# Designing a nanobody against ribosomal protein uL23

A patch of oily side chains beside an exposed stretch of backbone poses a double problem for a binder. It has to fit the nonpolar surface while offering hydrogen bonds to backbone groups that would otherwise pair with water. This site on large ribosomal subunit protein uL23, from the PVC group of bacteria, has both features, with charged residues along its rim.

The target sequence: MKKDPYKVIENIVLTEKVVRMSERENKYVFRVHPRANKHDIKRAVEEIFGVTVLAVNTMRRKGKPKRERMINYGRTAAWKRAIVTLKEGEKIEIA

The starting nanobody, 113 residues long: DVQLQASGGGSVQAGGSLRLSCVASQNLDDFYDMGWYRQVPGSQRERVALIFKLLANYAGSVEGRFTISRDNAKNSIYLQMNNLKPEDSAVYYCRATSDNSYWGQGTQVTVSS

A model of the two together, with the target as the first chain:
């Protein structure tokens, strides 16, 4: 499974709903490698950011339909979303 | 071969500010993360700040006082240090990580009471 934490954590999700979640519940939403399991994600976040992860919840997301006036429809690649809960008093900031 | 050049150190009174700069020899997008570390004589280097993608993380002792940032056009990261304290005195090093870890030479920060 995954080994390199920088390849496990692909990006952060920064919608308005997600930002409120981080402010109120100390939860952060990441886009992660589809083959990463909860242990991979916990280890990666702890290793990269030096924080303590209390919980990881994952969900697989379907790719978005390619919107187009063109006749060739498809979807973007499927991806995995992880909601990571950090220890009280620890946080990750937007740079 | 990756080179990192740190600068901006100096002497300042407690409560003062300094801004450190670190220039990389290549595009910052080539690295996984970059950050600032500091070391006092006789101790191990400690991480002060990290920048990874759009995220930053800080050591608790500097949170709220230090800000890491980057400027991809200048291949540079910065550390804005505000409200400096004598315990912030150290040699500060920048680091970039990819397949390997790369370190700049240090820049001395001295904060007097």

All structures here are computed, and the effects on binding are estimates that no experiment has checked. Residues are numbered sequentially along each chain, without an antibody numbering scheme.

The starting binder works mostly through its CDR2 loop. Its Leu50, Phe52 and Leu55 cover a patch formed by target Tyr6, Ile9, Ile12, Ile48, Phe49 and Ile92, while the backbones of its Leu54 and Ala56 hydrogen-bond to those of target Ala95 and Glu93. From CDR1, Tyr32 and Asp33 meet target Tyr6. Each round makes one or more replacements in the running best, which at first is this design.

1. What does Leu54Glu do? Predicted affinity is about the same, and the starting design stays. Either residue makes the backbone hydrogen bond to target Ala95, and glutamate also rests against target Leu14. A bond made through the backbone needs no particular side chain, which may explain the tolerance.

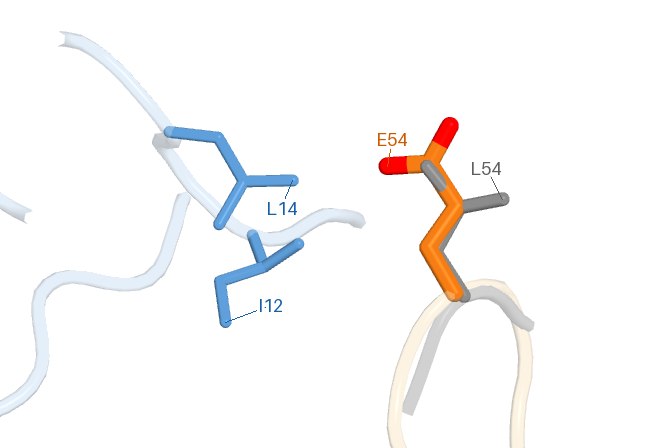
Leu54Glu near target Ile12 and Leu14, with the old side chain in gray, the new one in orange and the target's residues in blue. Only one of the repeated predictions is pictured each time, with dashes for its possible hydrogen bonds; the text follows the consensus of the predictions, so the two can differ.

2. How does Tyr32Leu/Leu55Trp/Asn57Tyr fare? It is predicted to destabilize the complex and is dropped. Beforehand, binder Tyr32 touches target Tyr6, Leu55 sits among target Ile12, Phe49 and Ile92, and Asn57 bonds to the backbone of target Lys91. The variant cannot be placed reliably, so its contacts are unknown, although crowding by the new rings is plausible.

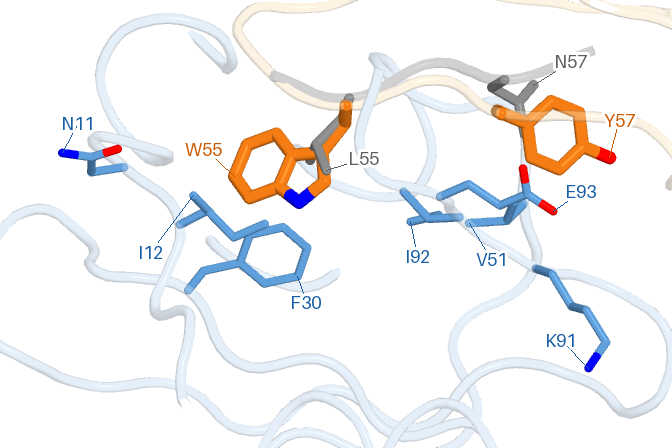
Leu55Trp and Asn57Tyr, with target residues including Ile12, Phe30, Lys91 and Ile92.

3. What happens with Asp33Thr? Expected binding hardly moves, and the replacement is not kept. Threonine still leans on target Tyr6 but lacks aspartate's hydrogen bond to it, and binder Ile51 loses touch with target Ala95. That hydrogen bond therefore seems dispensable.

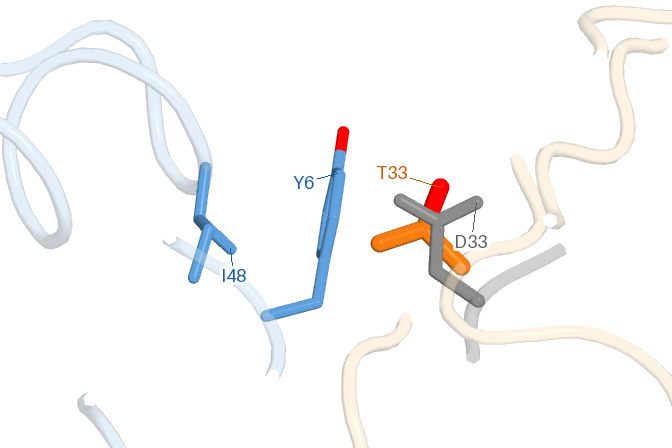
Asp33Thr beside target Tyr6 and Ile48.

4. What comes of Tyr32Ala/Phe52Trp/Leu55Ile? Predicted affinity decreases, leaving the running best unchanged. The set removes a ring that lies against target Tyr6, enlarges another that spans target Tyr6, Ile9, Ile48 and Phe49, and moves the branch point of binder residue 55. No dependable bound arrangement emerges, and the loss cannot be assigned to any one replacement.

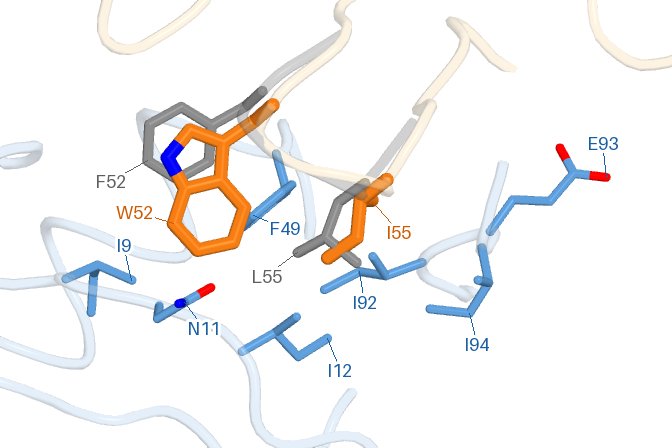
Leu55Ile and Phe52Trp near target Ile9, Ile12, Phe49 and Ile92.

5. How does the complex respond to Leu55Lys? The replacement is expected to hurt, so leucine stays. Its neighbors, target Ile12, Phe49 and Ile92, are all nonpolar. The lysine variant gives no trustworthy structure, but a likely cost is stripping water from a charged group with no opposite charge there to receive it.

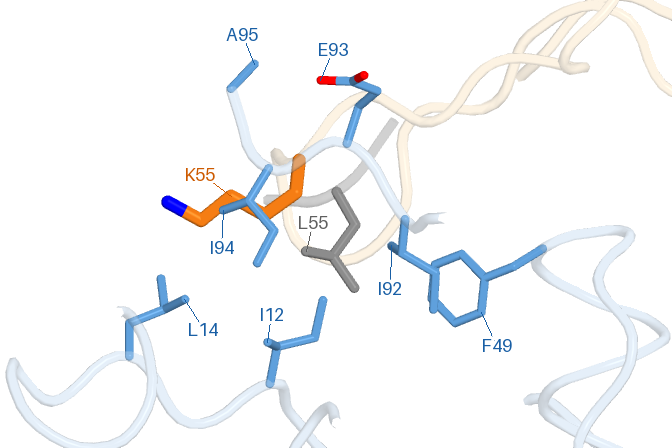
Leu55Lys among target residues including Ile12, Phe49 and Ile92.

6. What about Phe52Val? It is predicted to diminish binding and is set aside. Phenylalanine reaches from target Tyr6 and Ile9 across to Ile48 and Phe49. The variant's placement is uncertain, but valine, though also hydrophobic, is probably too short to cover that surface.

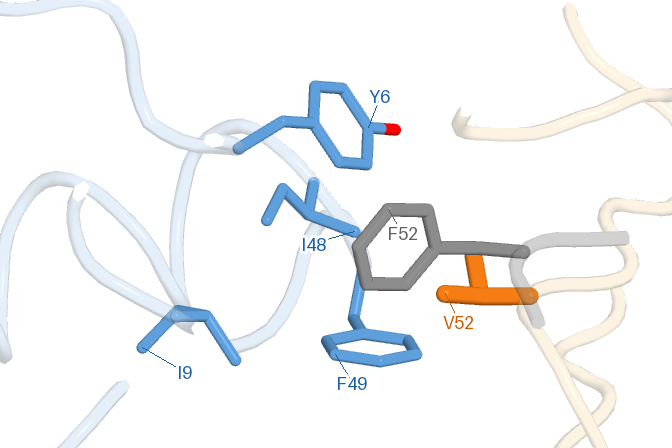
Phe52Val facing target Tyr6, Ile9, Ile48 and Phe49.

7. Where does Asp33Ile lead? Predicted affinity decreases, and aspartate remains. No reliable model shows what becomes of the contact with target Tyr6. Since threonine gives up the hydrogen bond at no evident cost, isoleucine's bulkier, wholly nonpolar side chain is the more likely problem.

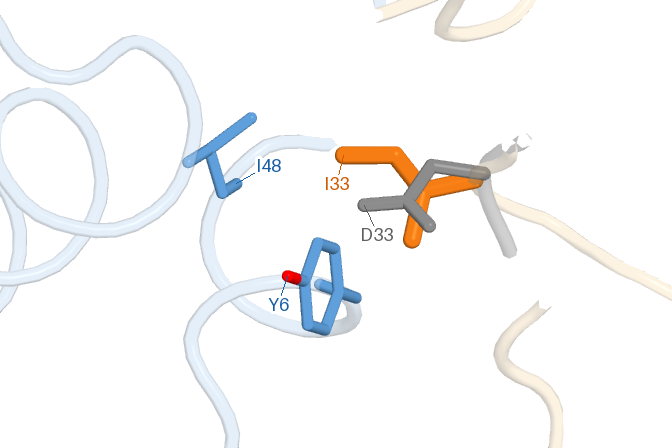
Asp33Ile next to target Tyr6 and Ile48.

8. What is the effect of Tyr32Asp/Leu54Glu/Asn57Arg? It is predicted to boost binding greatly and becomes the running best. Binder Asn57 touches target Phe49 and bonds to the backbone of Lys91, whereas Arg57 bonds to the backbones of target Phe49, Gly50 and Lys91 and lies against Phe49 and Val51. Arginine's long arm and donor-rich tip are well suited to exposed carbonyl oxygens. Binder Glu54 keeps the backbone bond to target Ala95, and Asp32 still touches target Tyr6, though near the like charge of target Asp4. The contacts point toward arginine, but this round does not isolate it.

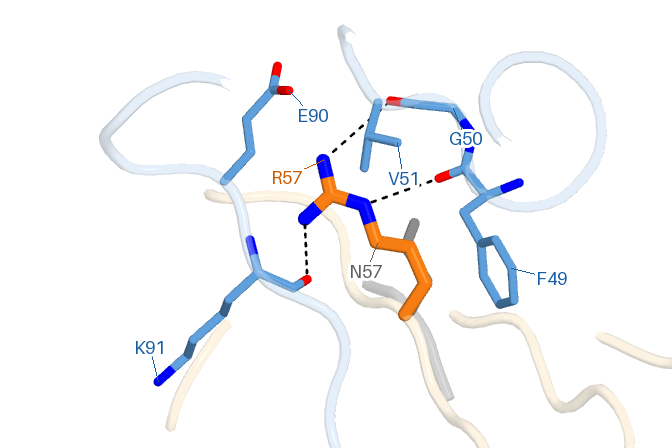
Asn57Arg with target Phe49, Gly50, Val51, Glu90 and Lys91.

9. What does Asp32Tyr/Glu54Arg/Arg57Asn do? Predicted affinity decreases sharply, so the round 8 design stands. Binder positions 32 and 57 return to their starting residues and contacts, giving up the bonds to target Phe49 and Gly50, while Arg54 preserves the backbone bond to target Ala95. This fits an important role for binder Arg57, although the charge changes at the other positions could contribute.

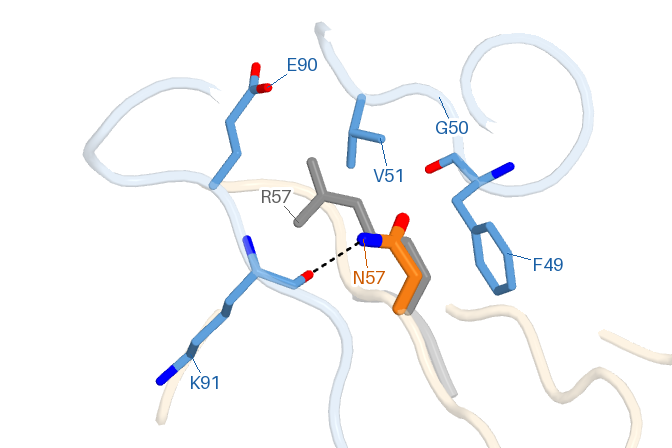
Arg57Asn alongside target Phe49, Gly50, Val51, Glu90 and Lys91.

10. How does Asp99Ser, in CDR3, fare? It is predicted to stabilize the complex and is carried into the running best. Neither aspartate nor serine makes lasting contact with the target, so the contacts do not explain the gain.

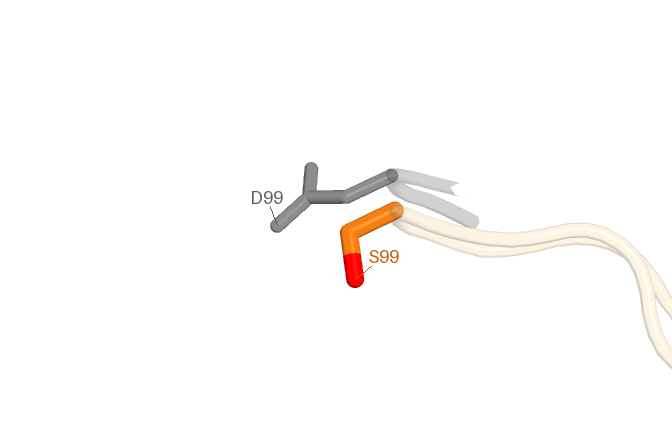
Asp99Ser, with no target residue near enough to be drawn.

11. What follows from Asp32Leu/Phe52Ile/Leu55Phe? The set is expected to hurt badly and is discarded. In the running best, binder Asp32 touches target Tyr6, Phe52 now also reaches target Ile12, and Leu55 nestles among target Ile12, Phe30, Phe49, Ile92 and Ile94. The variant finds no convincing position. All the new residues are oily, which suggests that hydrophobicity cannot substitute for shape.

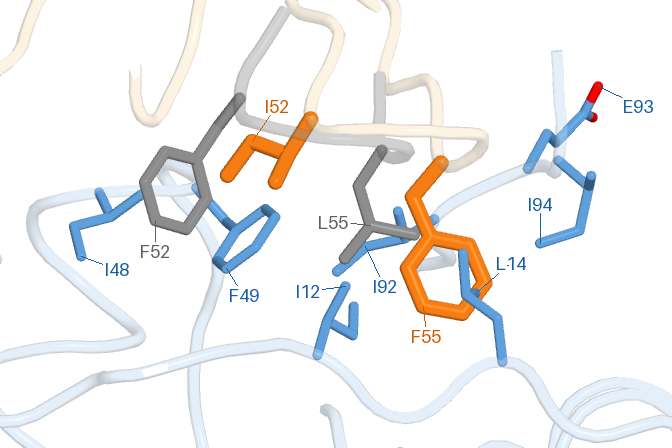
Leu55Phe and Phe52Ile near target Ile12, Ile48, Phe49 and Ile92.

12. What happens with Asp32Tyr/Arg57Phe/Asn100Gly? A large drop in affinity is predicted, and none of the replacements is kept. Binder Asp32 meets target Tyr6, while Asn100 has no persistent partner. The new contacts are unresolved, but phenylalanine cannot reproduce arginine's side-chain hydrogen bonds to the target backbone, making it a reasonable suspect.

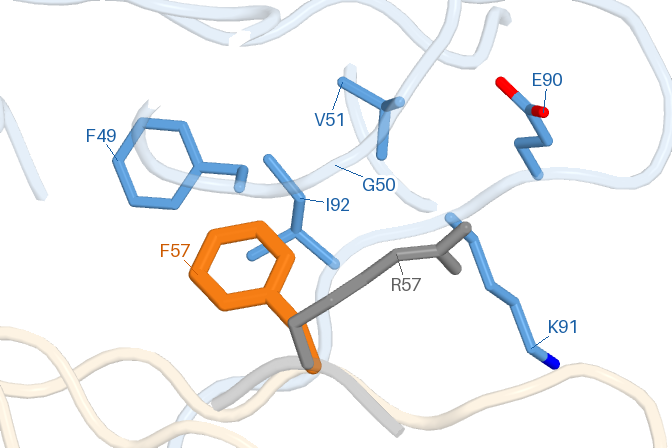
Arg57Phe with target residues including Phe49, Gly50, Val51 and Lys91.

13. And Arg57Thr on its own? It is predicted to destabilize the complex severely, so arginine stays. Threonine bonds to the backbone of target Phe49 and touches Phe49 and Ile92, but the bonds to target Gly50 and Lys91 vanish. Binder Ala56 also slips off target Ala95. This single replacement is the clearest evidence that Arg57 matters, probably because it is long enough to bridge separate stretches of the target.

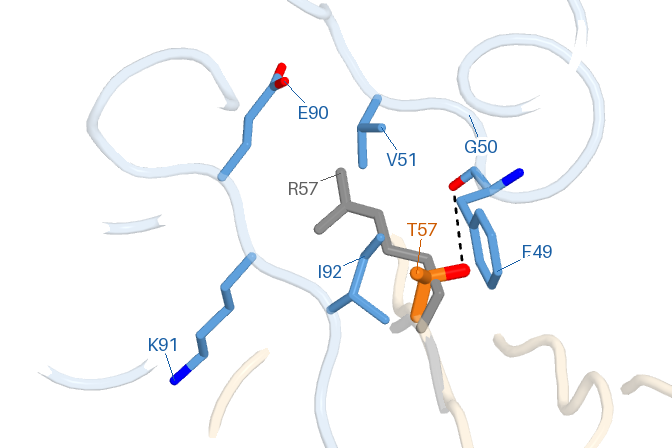
Arg57Thr near target Phe49, Gly50, Lys91 and Ile92.

14. What is the result of Asp32Ser/Phe52Gln/Ala56Trp? It is predicted to diminish binding greatly and goes no further. Besides altering a neighbor of target Tyr6, it puts a polar amide where a ring covers the hydrophobic patch, and a large indole where alanine lies against target Ala95. Either could be costly, but the modeled complex is too uncertain to tell.

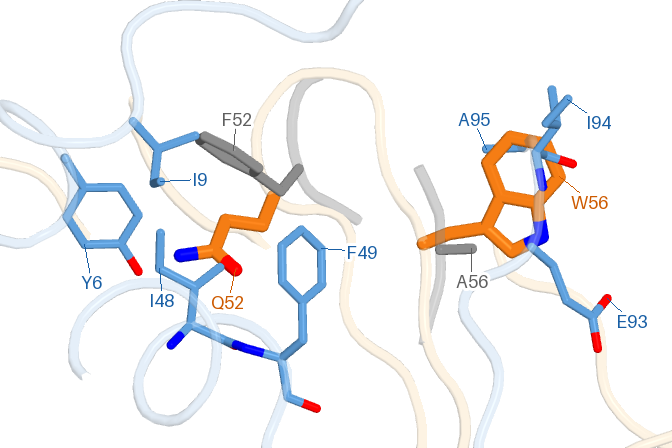
Phe52Gln and Ala56Trp, laid onto the earlier design's pose, with target Tyr6, Phe49, Glu93 and Ala95.

15. How does Lys53Val/Leu55Trp/Tyr58Lys turn out? Predicted affinity decreases steeply, and the running best holds. Before the change, binder Lys53 lies along target Asn11 and Ile12, Leu55 fills its nonpolar hollow, and Tyr58 rests on target Glu93. The variant has no reliable placement. Tryptophan at binder position 55 also features in round 2, hinting that it is too large, though neither round tests it alone.

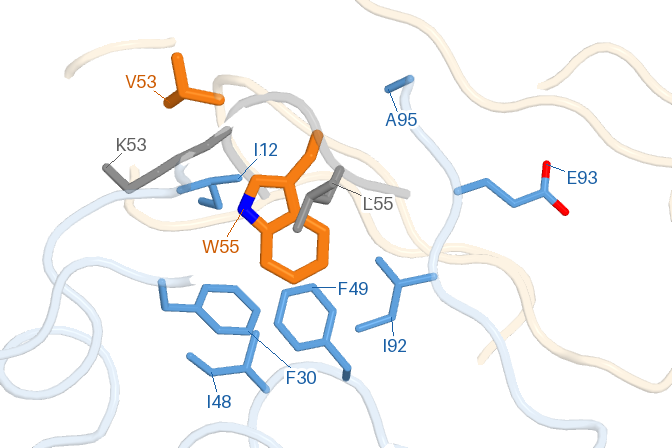
Leu55Trp and Lys53Val, superimposed on the earlier design's pose, with target Ile12, Phe30, Phe49 and Ile92.

16. What about Asp32Ile/Lys53Thr/Ala56Trp? It is expected to hurt substantially and is not adopted. The original side chains touch target Tyr6, the Asn11 and Ile12 pair, and Ala95, respectively. Threonine may lack lysine's reach, and tryptophan may disturb the backbone pairing with target Glu93, but without a credible structure both ideas are guesses.

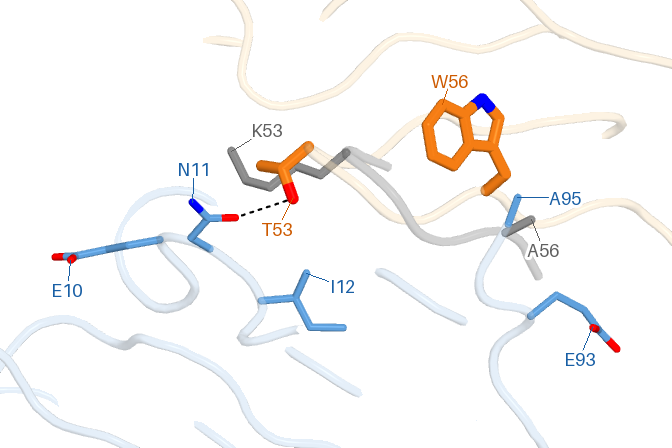
Ala56Trp and Lys53Thr near target Glu10, Asn11, Ile12, Glu93 and Ala95.

17. What does Tyr58Glu do? It is predicted to destabilize the complex strongly, so tyrosine is retained. Tyrosine rests on target Glu93, which already has binder Glu63 nearby. The variant's contacts cannot be established, but another negative charge here would plausibly add repulsion while removing the ring's packing.

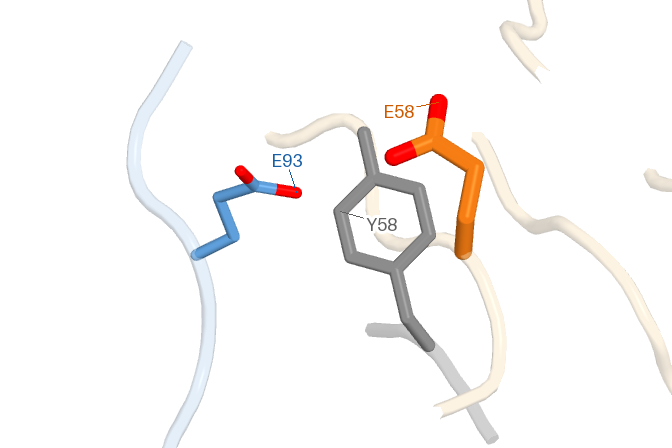
Tyr58Glu beside target Glu93.

18. Where does Leu50Val/Leu55Met/Ala56Tyr lead? Predicted affinity decreases by a wide margin, and the set is dropped. Binder Val50 only grazes target Ile48 and loses Phe49, Met55 misses target Ile94, and Tyr56 keeps its backbone bond while adding packing against target Glu93. Binder Arg47 and Lys53 gain contacts, but Ile51 leaves target Ala95, Glu54 leaves target Leu14, and Arg57 loses its bond to target Gly50. The gains apparently cannot offset a looser center.

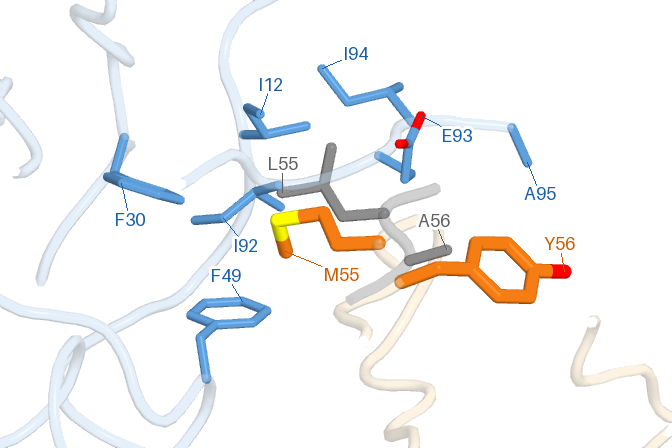
Leu55Met and Ala56Tyr with target residues including Ile12, Phe49, Glu93 and Ile94.

19. How does Leu50Phe fare? It is predicted to diminish binding markedly, and leucine stays. Both side chains press against target Ile48 and Phe49, so the contacts offer no explanation. The larger, stiffer ring may simply fit less comfortably.

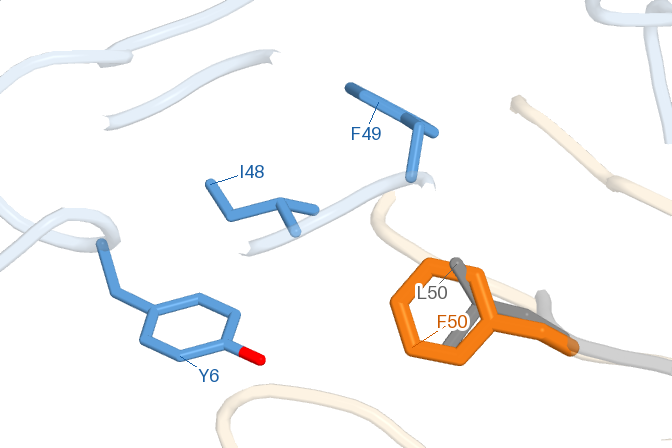
Leu50Phe facing target Tyr6, Ile48 and Phe49.

The best design overall comes from round 10 and carries Tyr32Asp/Leu54Glu/Asn57Arg/Asp99Ser. Its predicted binding is far better than that of the starting design, and its interface is modeled with moderate confidence.

The final sequence: DVQLQASGGGSVQAGGSLRLSCVASQNLDDFDDMGWYRQVPGSQRERVALIFKELARYAGSVEGRFTISRDNAKNSIYLQMNNLKPEDSAVYYCRATSSNSYWGQGTQVTVSS

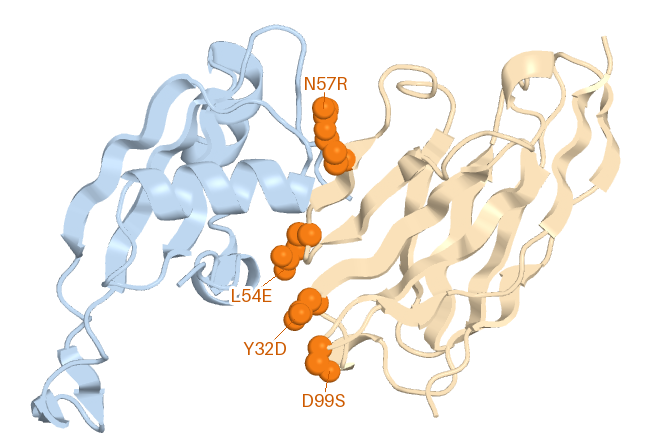
The whole final complex, with the target in pale blue, the binder in pale orange and the side chains that differ from the start as orange spheres.

The predictions favor a binder whose CDR2 fits the hydrophobic patch closely and hydrogen-bonds to the backbone around it. That means leucine at binder position 50 against target Ile48 and Phe49, phenylalanine at 52 across the patch, and leucine at 55 in the hollow around target Ile12 and Ile92. They also favor arginine at binder position 57 to reach the backbones of target Phe49, Gly50 and Lys91, and tyrosine at 58 against target Glu93.

Binder positions 54 and 56 supply the backbone pairing. The first accepts leucine or glutamate, while the second does best as alanine, though larger residues there are tested only in combinations. The models prefer a small polar residue at binder position 33 and, for no visible reason, serine over aspartate at 99. They argue against a charge like lysine's at 55, an acid at 58, shorter side chains at 52 or 57, and extra bulk at 50 and probably at 55.